# Mutating a minibinder against an archease domain

The target is an archease domain-containing protein from unclassified Candidatus Rokubacteria.

Target sequence: MEVVGDDLDDLFATAARAVAEVMVDPATVRRVIERDVELAAPSLDLLLYDWLSELIYLKDAEQLVFPDAEVRVRGEAPCRLAARLRGDVLDRARAALRADPKAVTFHRFALEPYAGGWRARVVIDV

Starting binder sequence: GITLEQAEKLVPALAKDFEAYLKALEESGEKPVVKEISFKVLYDPNDPDDISIEITIVARPKN

Co-folded model of the target and the binder:
């Protein structure tokens, strides 16, 4: 029996927080907009890829940034993600902007079992 | 995009923020699941506009 949920949930949430922090200082972003996200993928690494790509999409298409994410990762083939994001419109008059990530890349991308848990490696083109 | 200099300044700020985050988890008395996070600038000398940030996260079971 393997651990399901907590370590992957936290890993996915932490990855999303890291992407948000590349964009903006999270202390300067209000949590006044909420967004629910549901994704499915054939594998956990593709699910992580799609998850982080969704965050960049929301920034590009809707000018939203979400420092907070509650994430639940479940299942195998397909792997499923359900999340609730909290953040705000990306507004340079209010927020301390950092970088403008363009894409999650497949370069060196991995999510694999490691030391009784999981290791992710994500490369963000900035 | 950003410059290499900007990326190299951003990475220590990210590392410091997450170092504090991991310390707070340990101090909460919960067994933290995320054990390590690190950031690295990737730079292609043949294309100076090609700058990336590599993020590595290690999470372990609560026990």
């Amino acid at each position: 029996m393997e651990v399901v949920g907590d370590d992957l949930d936290d890993l996915f949430a932490t990855a999303a927080r890291a992407v948000a922090e590349v964009m903006v200082d999270p202390a300067t972003v209000r949590r006044v907009i909420e967004r629910d996200v549901e994704l499915a993928a054939p594998s956990l690494d593709l699910l992580l890829y799609d998850w982080l790509s969704e965050l960049i999409y929301l920034k590009d298409a809707e000018q939203l940034v979400f420092p907070d994410a509650e994430v639940r990762v479940r299942g195998e083939a397909p792997c499923r993600l359900a999340a609730r994001l909290r953040g705000d419109v990306l507004d340079r008059a209010r927020a301390a902007l950092r970088a403008d990530p363009k894409a999650v890349t497949f370069h060196r991308f991995a999510l694999e079992p490691y030391a009784g848990g999981w290791r992710a490696r994500v490369v963000i083109d900035v | 995009g950003i410059t290499l200099e900007q990326a190299e300044k951003l990475v220590p700020a990210l590392a410091k923020d997450f170092e504090a985050y991991l310390k707070a988890l340990e101090e909460s008395g919960e067994k933290p699941v995320v054990k390590e996070i690190s950031f690295k600038v990737l730079y292609d000398p043949n294309d100076p506009d090609d700058i990336s940030i590599e993020i590595t996260i290690v999470a372990r079971p609560k026990n």

Every structure and outcome described here is a computational prediction, not a measurement.

1. The first step puts glutamate in place of Ser38, a residue of the binder's first strand with no lasting contact with the target. The ranking is essentially unchanged, so the starting design remains the running best. Glutamate finds no partner either, which probably explains why the added charge matters so little.

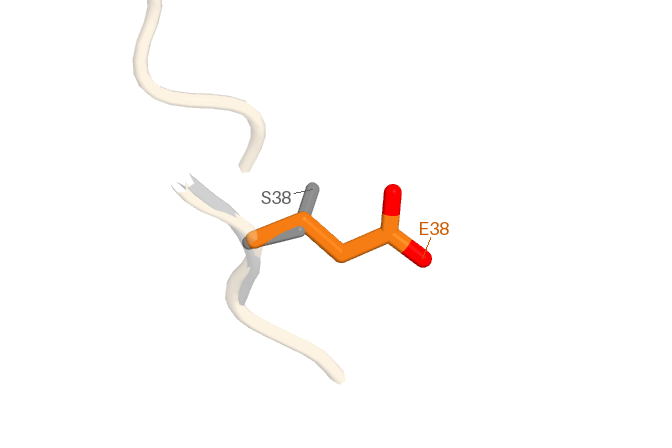
Glutamate in place of Ser38, with the old side chain gray and the new one orange; target residues, blue in close-ups, are too distant to appear here. Throughout, dashed lines are the polar contacts of just the one model drawn; the description keeps to bonds found in a majority of the models.

2. Next comes leucine in place of Glu54, on the binder's second strand, where the glutamate forms a salt bridge with target Arg108 and lies against Arg121 and Val123. Predicted affinity holds steady, and the mutation is not kept. Leucine retains only the contact with Arg121, suggesting that the salt bridge brings little net benefit.

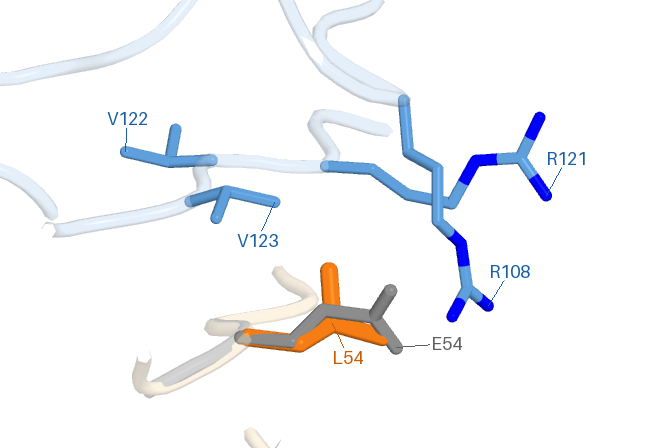
Leucine in place of Glu54, with target Arg108, Arg121, Val122 and Val123.

3. Farther along that strand, lysine goes in place of Arg60, which only grazes target Asp7, Tyr114, Ala115 and Gly117. The design ranks about the same, and arginine stays. Lysine brushes the same residues except Tyr114, so both the positive charge and the marginal role are preserved.

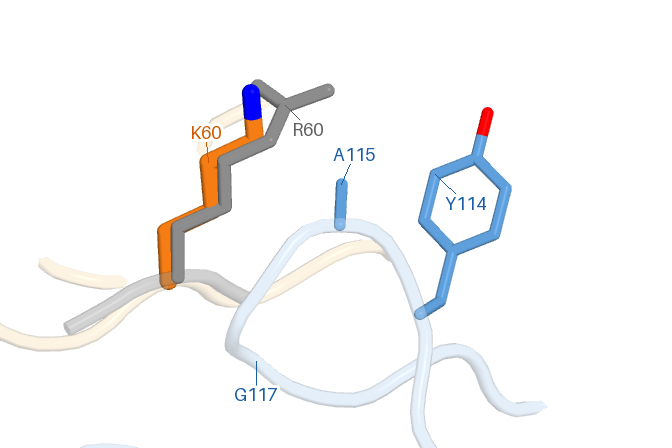
Lysine in place of Arg60, near target Tyr114, Ala115 and Gly117.

4. Alanine in place of Ser52 removes a hydroxyl from a second-strand residue in light contact with the target stretch from Val123 to Val126. The calculation shows no real preference, leaving the running best as it is. Alanine skims the same stretch, and the hydroxyl appears dispensable.

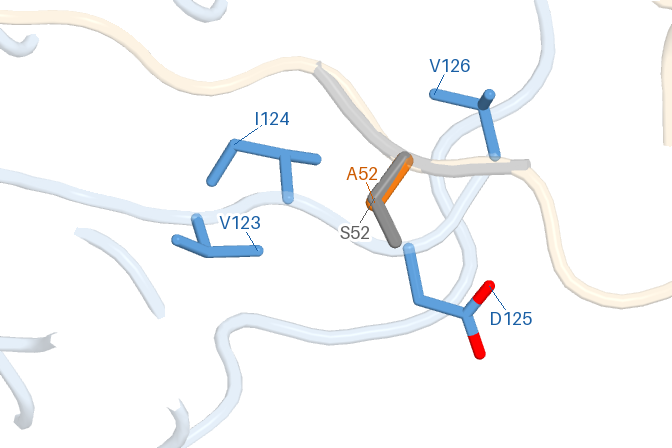
Alanine in place of Ser52, alongside target Val123 to Val126.

5. This step puts phenylalanine in place of Ile2, in the binder's N-terminal loop. The isoleucine rests against target Ala99 and Val126 and shares a backbone hydrogen bond with the latter. Predicted affinity hardly moves, and isoleucine is retained. The ring touches the same residues while the hydrogen bond disappears, so the extra bulk reaches no new partner.

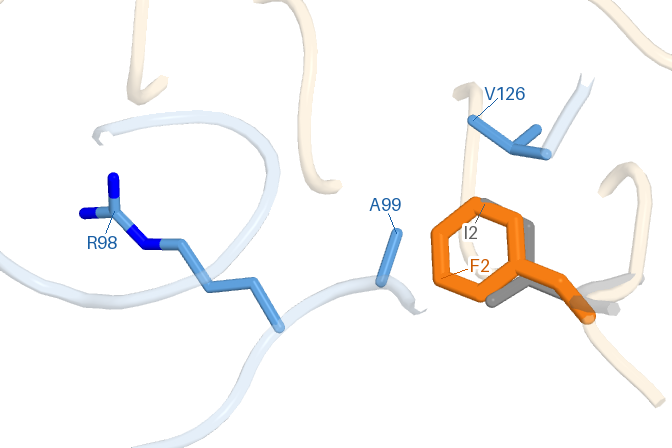
Phenylalanine in place of Ile2, with target Arg98, Ala99 and Val126.

6. Serine in place of Ile2 brings a small polar side chain to that same contact with target Ala99 and Val126. It ranks level with the running best and is set aside. Serine touches only Val126, without the backbone bond, while binder Leu10 gains a contact with target Val22. That gain may compensate, but the simpler reading of both mutations is that position 2 is permissive.

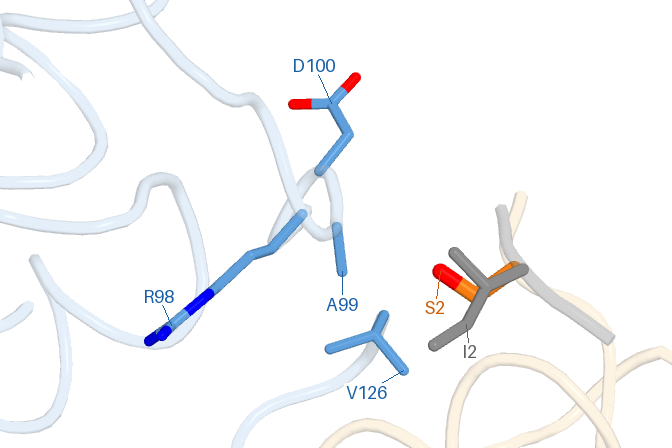
Serine in place of Ile2, with target Arg98, Ala99, Asp100 and Val126.

7. In the binder's helix, glutamine goes in place of Asp17, which forms a salt bridge with target Arg98 but also sits near the negative charge of target Glu21. The ranking stays much the same, and aspartate remains. Glutamine gives up both charge interactions and hydrogen-bonds to target Asp25, so the losses and gains may roughly cancel.

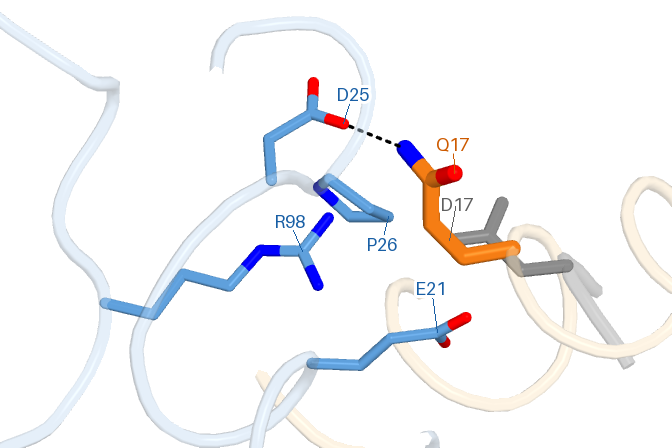
Glutamine in place of Asp17, among target Glu21, Asp25, Pro26 and Arg98.

8. Arginine in place of Lys62 alters a residue in the binder's C-terminal loop that pairs with target Asp6. There is no appreciable change in predicted affinity, and lysine stays. Although equally charged, arginine makes no persistent contact with the target, which suggests that this salt bridge near the chain end contributes little.

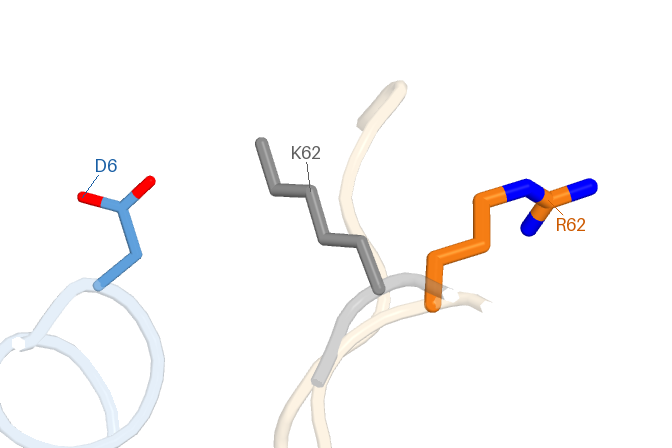
Arginine in place of Lys62, near target Asp6.

9. Back in the binder's helix, methionine goes in place of Phe18, whose ring lies against Thr14, Arg17, Ala18 and Glu21 on a target helix. The mutation is favored by the calculation, and this design becomes the running best. Methionine keeps the contacts with Arg17, Ala18 and Glu21 but leaves Thr14, and the backbone of binder Val33 gains a hydrogen bond to target Asp10. A flexible, unbranched side chain may settle between the two helices more easily than a rigid ring.

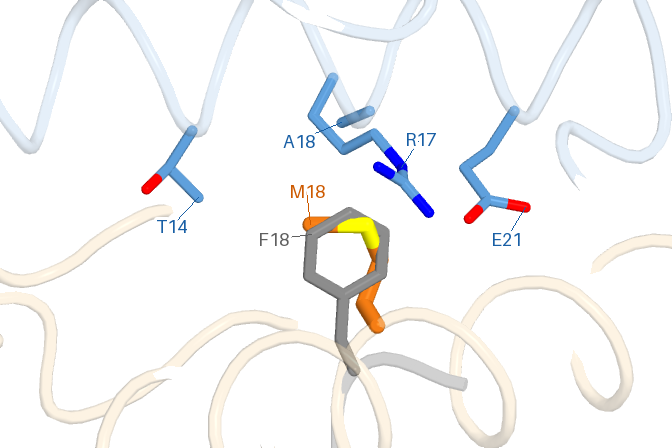
Methionine in place of Phe18, against target Thr14, Arg17, Ala18 and Glu21.

10. With Met18 carried forward, valine goes in place of Ile51, a second-strand residue that meets target Val126 through both packing and a backbone hydrogen bond. The result is effectively a tie, so isoleucine stays. Valine, also β-branched and well suited to a strand, preserves both interactions with one carbon fewer.

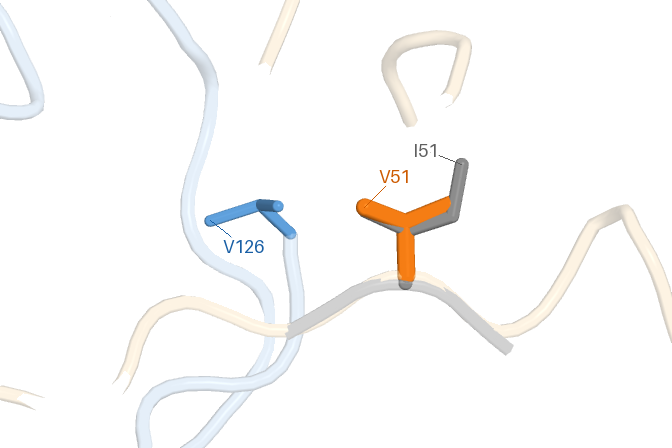
Valine in place of Ile51, beside target Val126.

11. Tyrosine in place of Met18 changes the binder residue now resting on target Arg17, Ala18 and Glu21. Predicted affinity falls, and methionine is kept. Tyrosine touches those residues plus target Thr14 and hydrogen-bonds to the backbone of Thr14 and Ala18, while binder Val33 loses its bond to target Asp10. The richer local contacts do not explain the drop. Since phenylalanine also ranks below methionine, the likely inference is that an aromatic ring fits this space less comfortably.

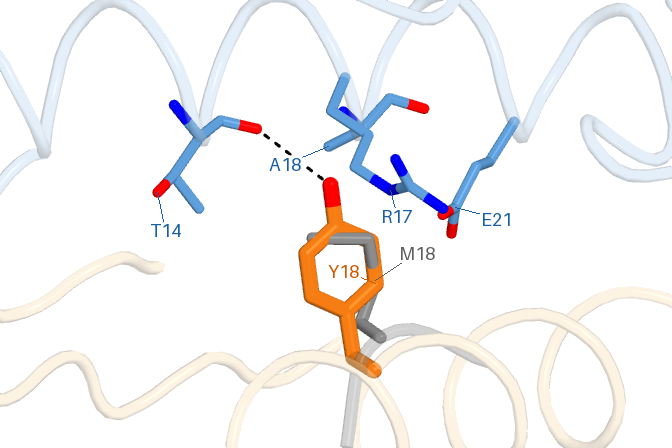
Tyrosine in place of Met18, against target Thr14, Arg17, Ala18 and Glu21.

12. Valine in place of Thr56 swaps a hydroxyl for a methyl where the binder's second strand touches target Arg119. The design ranks about equal to the running best and is not adopted. Valine contacts both Arg119 and Arg121 of the target, and its similar shape probably makes it an easy substitute. The bond from binder Val33 to target Asp10 is lost here without evident cost, so that bond alone is unlikely to explain the results at position 18.

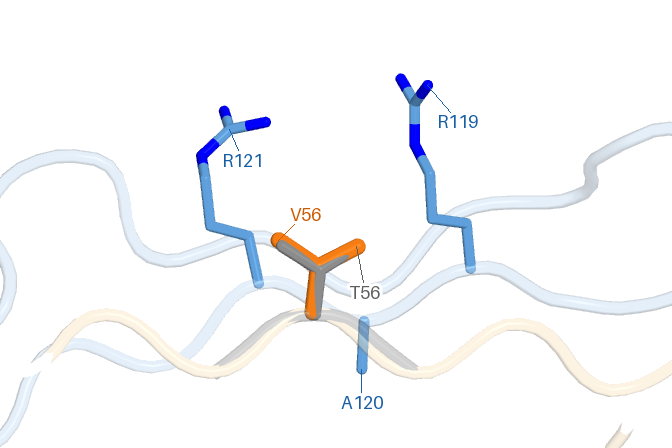
Valine in place of Thr56, with target Arg119, Ala120 and Arg121.

13. Alanine in place of Val58 trims a second-strand side chain that leans on target Tyr114 and Arg119. The calculation is largely indifferent, and valine remains. Alanine holds on to Tyr114 only, and the bond from binder Val33 to target Asp10 again disappears. Side-chain bulk seems to count for little at this position.

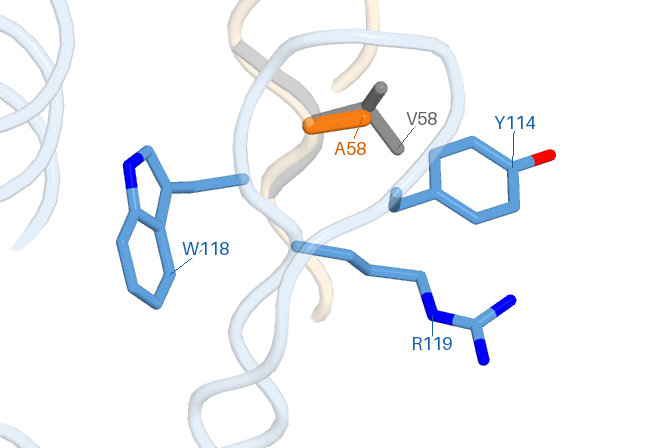
Alanine in place of Val58, with target Tyr114, Trp118 and Arg119.

14. In the middle of the same strand, arginine goes in place of Ile55, which touches target Ala18 and shares a backbone hydrogen bond with target Val122. The design ranks far worse and is discarded. The binder can no longer be placed reliably on the target, so there are no new contacts to interpret. Presumably a long, charged side chain cannot be accommodated in the nonpolar space between the target's helix and strand.

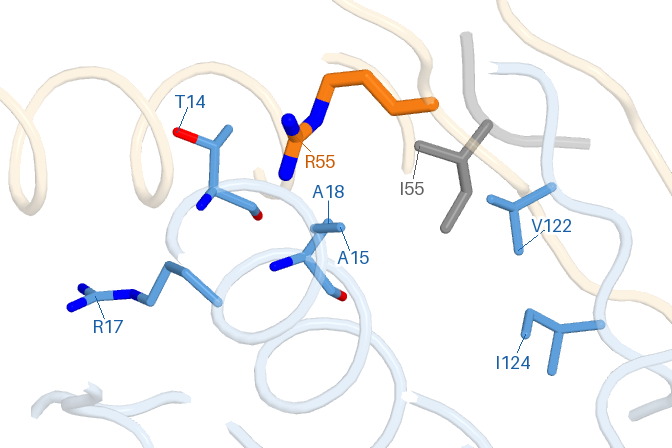
Arginine in place of Ile55, overlaid on the running best's pose, with target Thr14, Ala15, Arg17, Ala18, Val122 and Ile124.

15. On the binder's first strand, isoleucine goes in place of Lys35, which has no consistent contact with the target. Predicted affinity rises, and the mutation joins Met18 in the running best. Isoleucine sits against Asp10 and Thr14 of the target helix. Nearby, binder Val33 and Val34 lose their contacts with Asp10, including the Val33 hydrogen bond, and Val33 picks up target Asp6. The gain plausibly comes from a strand-favoring, nonpolar side chain covering helix surface that lysine does not engage.

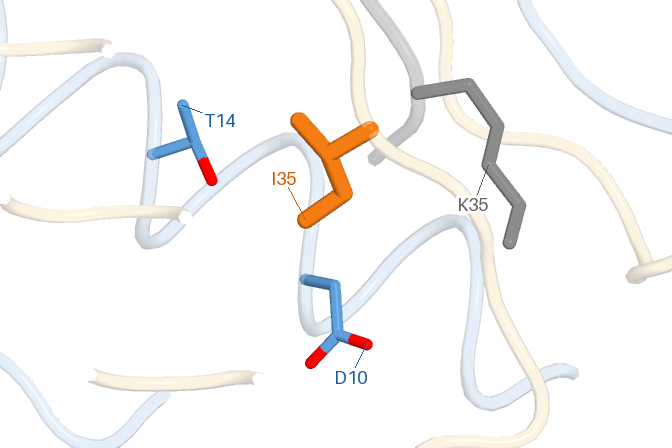
Isoleucine in place of Lys35, with target Asp10 and Thr14.

16. Isoleucine in place of Leu22 moves the branch point of a side chain on the binder's helix that just reaches target Thr14. The ranking scarcely shifts, and leucine stays. Isoleucine makes no stable contact with the target, but there was apparently little to lose.

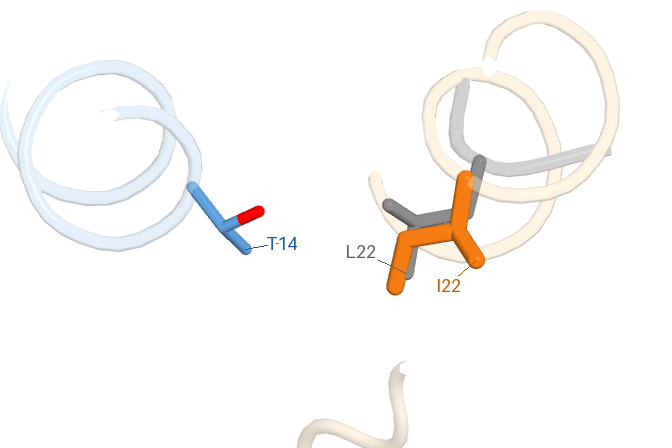
Isoleucine in place of Leu22, near target Thr14.

17. Valine in place of Ile51 returns, now in the binder carrying both Met18 and Ile35, where Ile51 still touches target Val126 and bonds to its backbone. Predicted affinity is again about the same, and the running best stands. Both interactions survive, so the extra carbon of isoleucine seems unnecessary in either background.

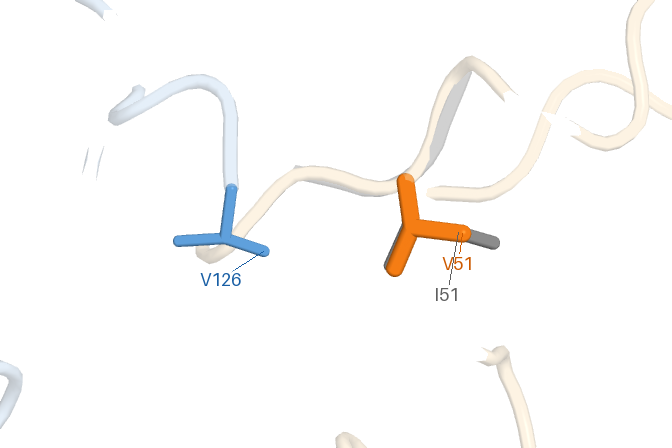
Valine in place of Ile51, again shown with target Val126.

18. This step puts arginine in place of Ile57, a second-strand residue that nestles against target Leu11, Thr14 and Ala15 and shares a backbone hydrogen bond with target Ala120. The mutation is strongly disfavored by the calculation and is dropped. Arginine keeps the backbone bond and the contacts with Leu11 and Thr14 but loses Ala15. Binder Met18 also parts from target Glu21, and binder Val33 from target Asp6 and Asp7. Making room for a large charged group in this nonpolar site probably loosens the fit along the target helix.

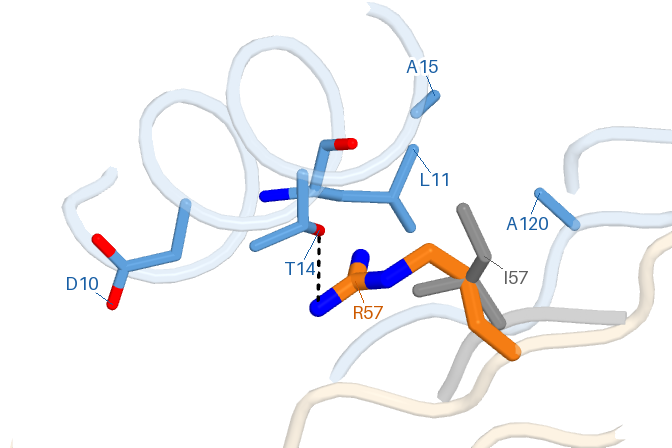
Arginine in place of Ile57, with target Asp10, Leu11, Thr14, Ala15 and Ala120.

The best design overall is the one from step 15, with methionine in place of Phe18 and isoleucine in place of Lys35. It ranks far better than the starting design, and its interface is predicted with confidence.

Final binder sequence: GITLEQAEKLVPALAKDMEAYLKALEESGEKPVVIEISFKVLYDPNDPDDISIEITIVARPKN

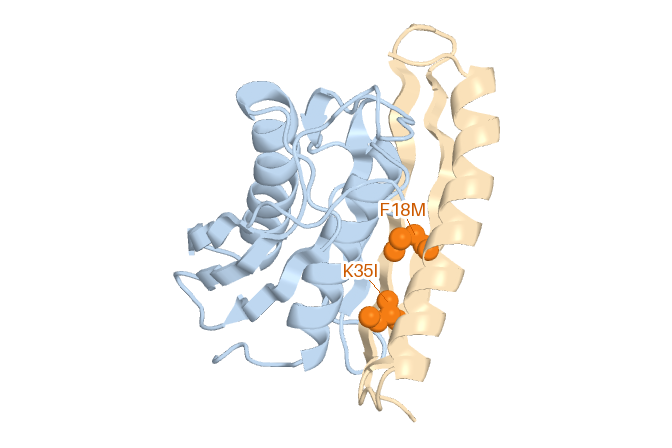
The final complex, with the target pale blue, the binder pale orange, and the binder's changed side chains, Met18 and Ile35, as orange spheres.

The predictions favor a binder that pairs a strand with the target's strand and covers the neighboring helix with nonpolar side chains. In the final model, binder Ile51, Ile53, Ile55, Ile57 and Ala59 form backbone hydrogen bonds with target Val126, Ile124, Val122, Ala120 and Trp118, respectively. Ile55 and Ile57 also face the target helix and appear central to the interface. Both are best kept aliphatic, although arginine is the only alternative tried at either.

The gains come along that target helix. At binder position 18, flexible methionine is favored against target Arg17, Ala18 and Glu21. At binder position 35, branched, nonpolar isoleucine is favored against target Asp10 and Thr14. Binder Leu14, Tyr21, Val33 and Phe39 extend this coverage, and binder Lys31 forms a salt bridge with target Asp10, but no mutation tests their contributions.

The even-numbered binder positions from 52 to 60, on the second strand's other face, tolerate the mutations tried, as do positions 2, 22, 38 and 51. The salt bridges of binder Asp17, Glu54 and Lys62 can each be given up with little predicted effect. What the predictions advise against is an aromatic ring at position 18 and, above all, a long, charged side chain at position 55 or 57.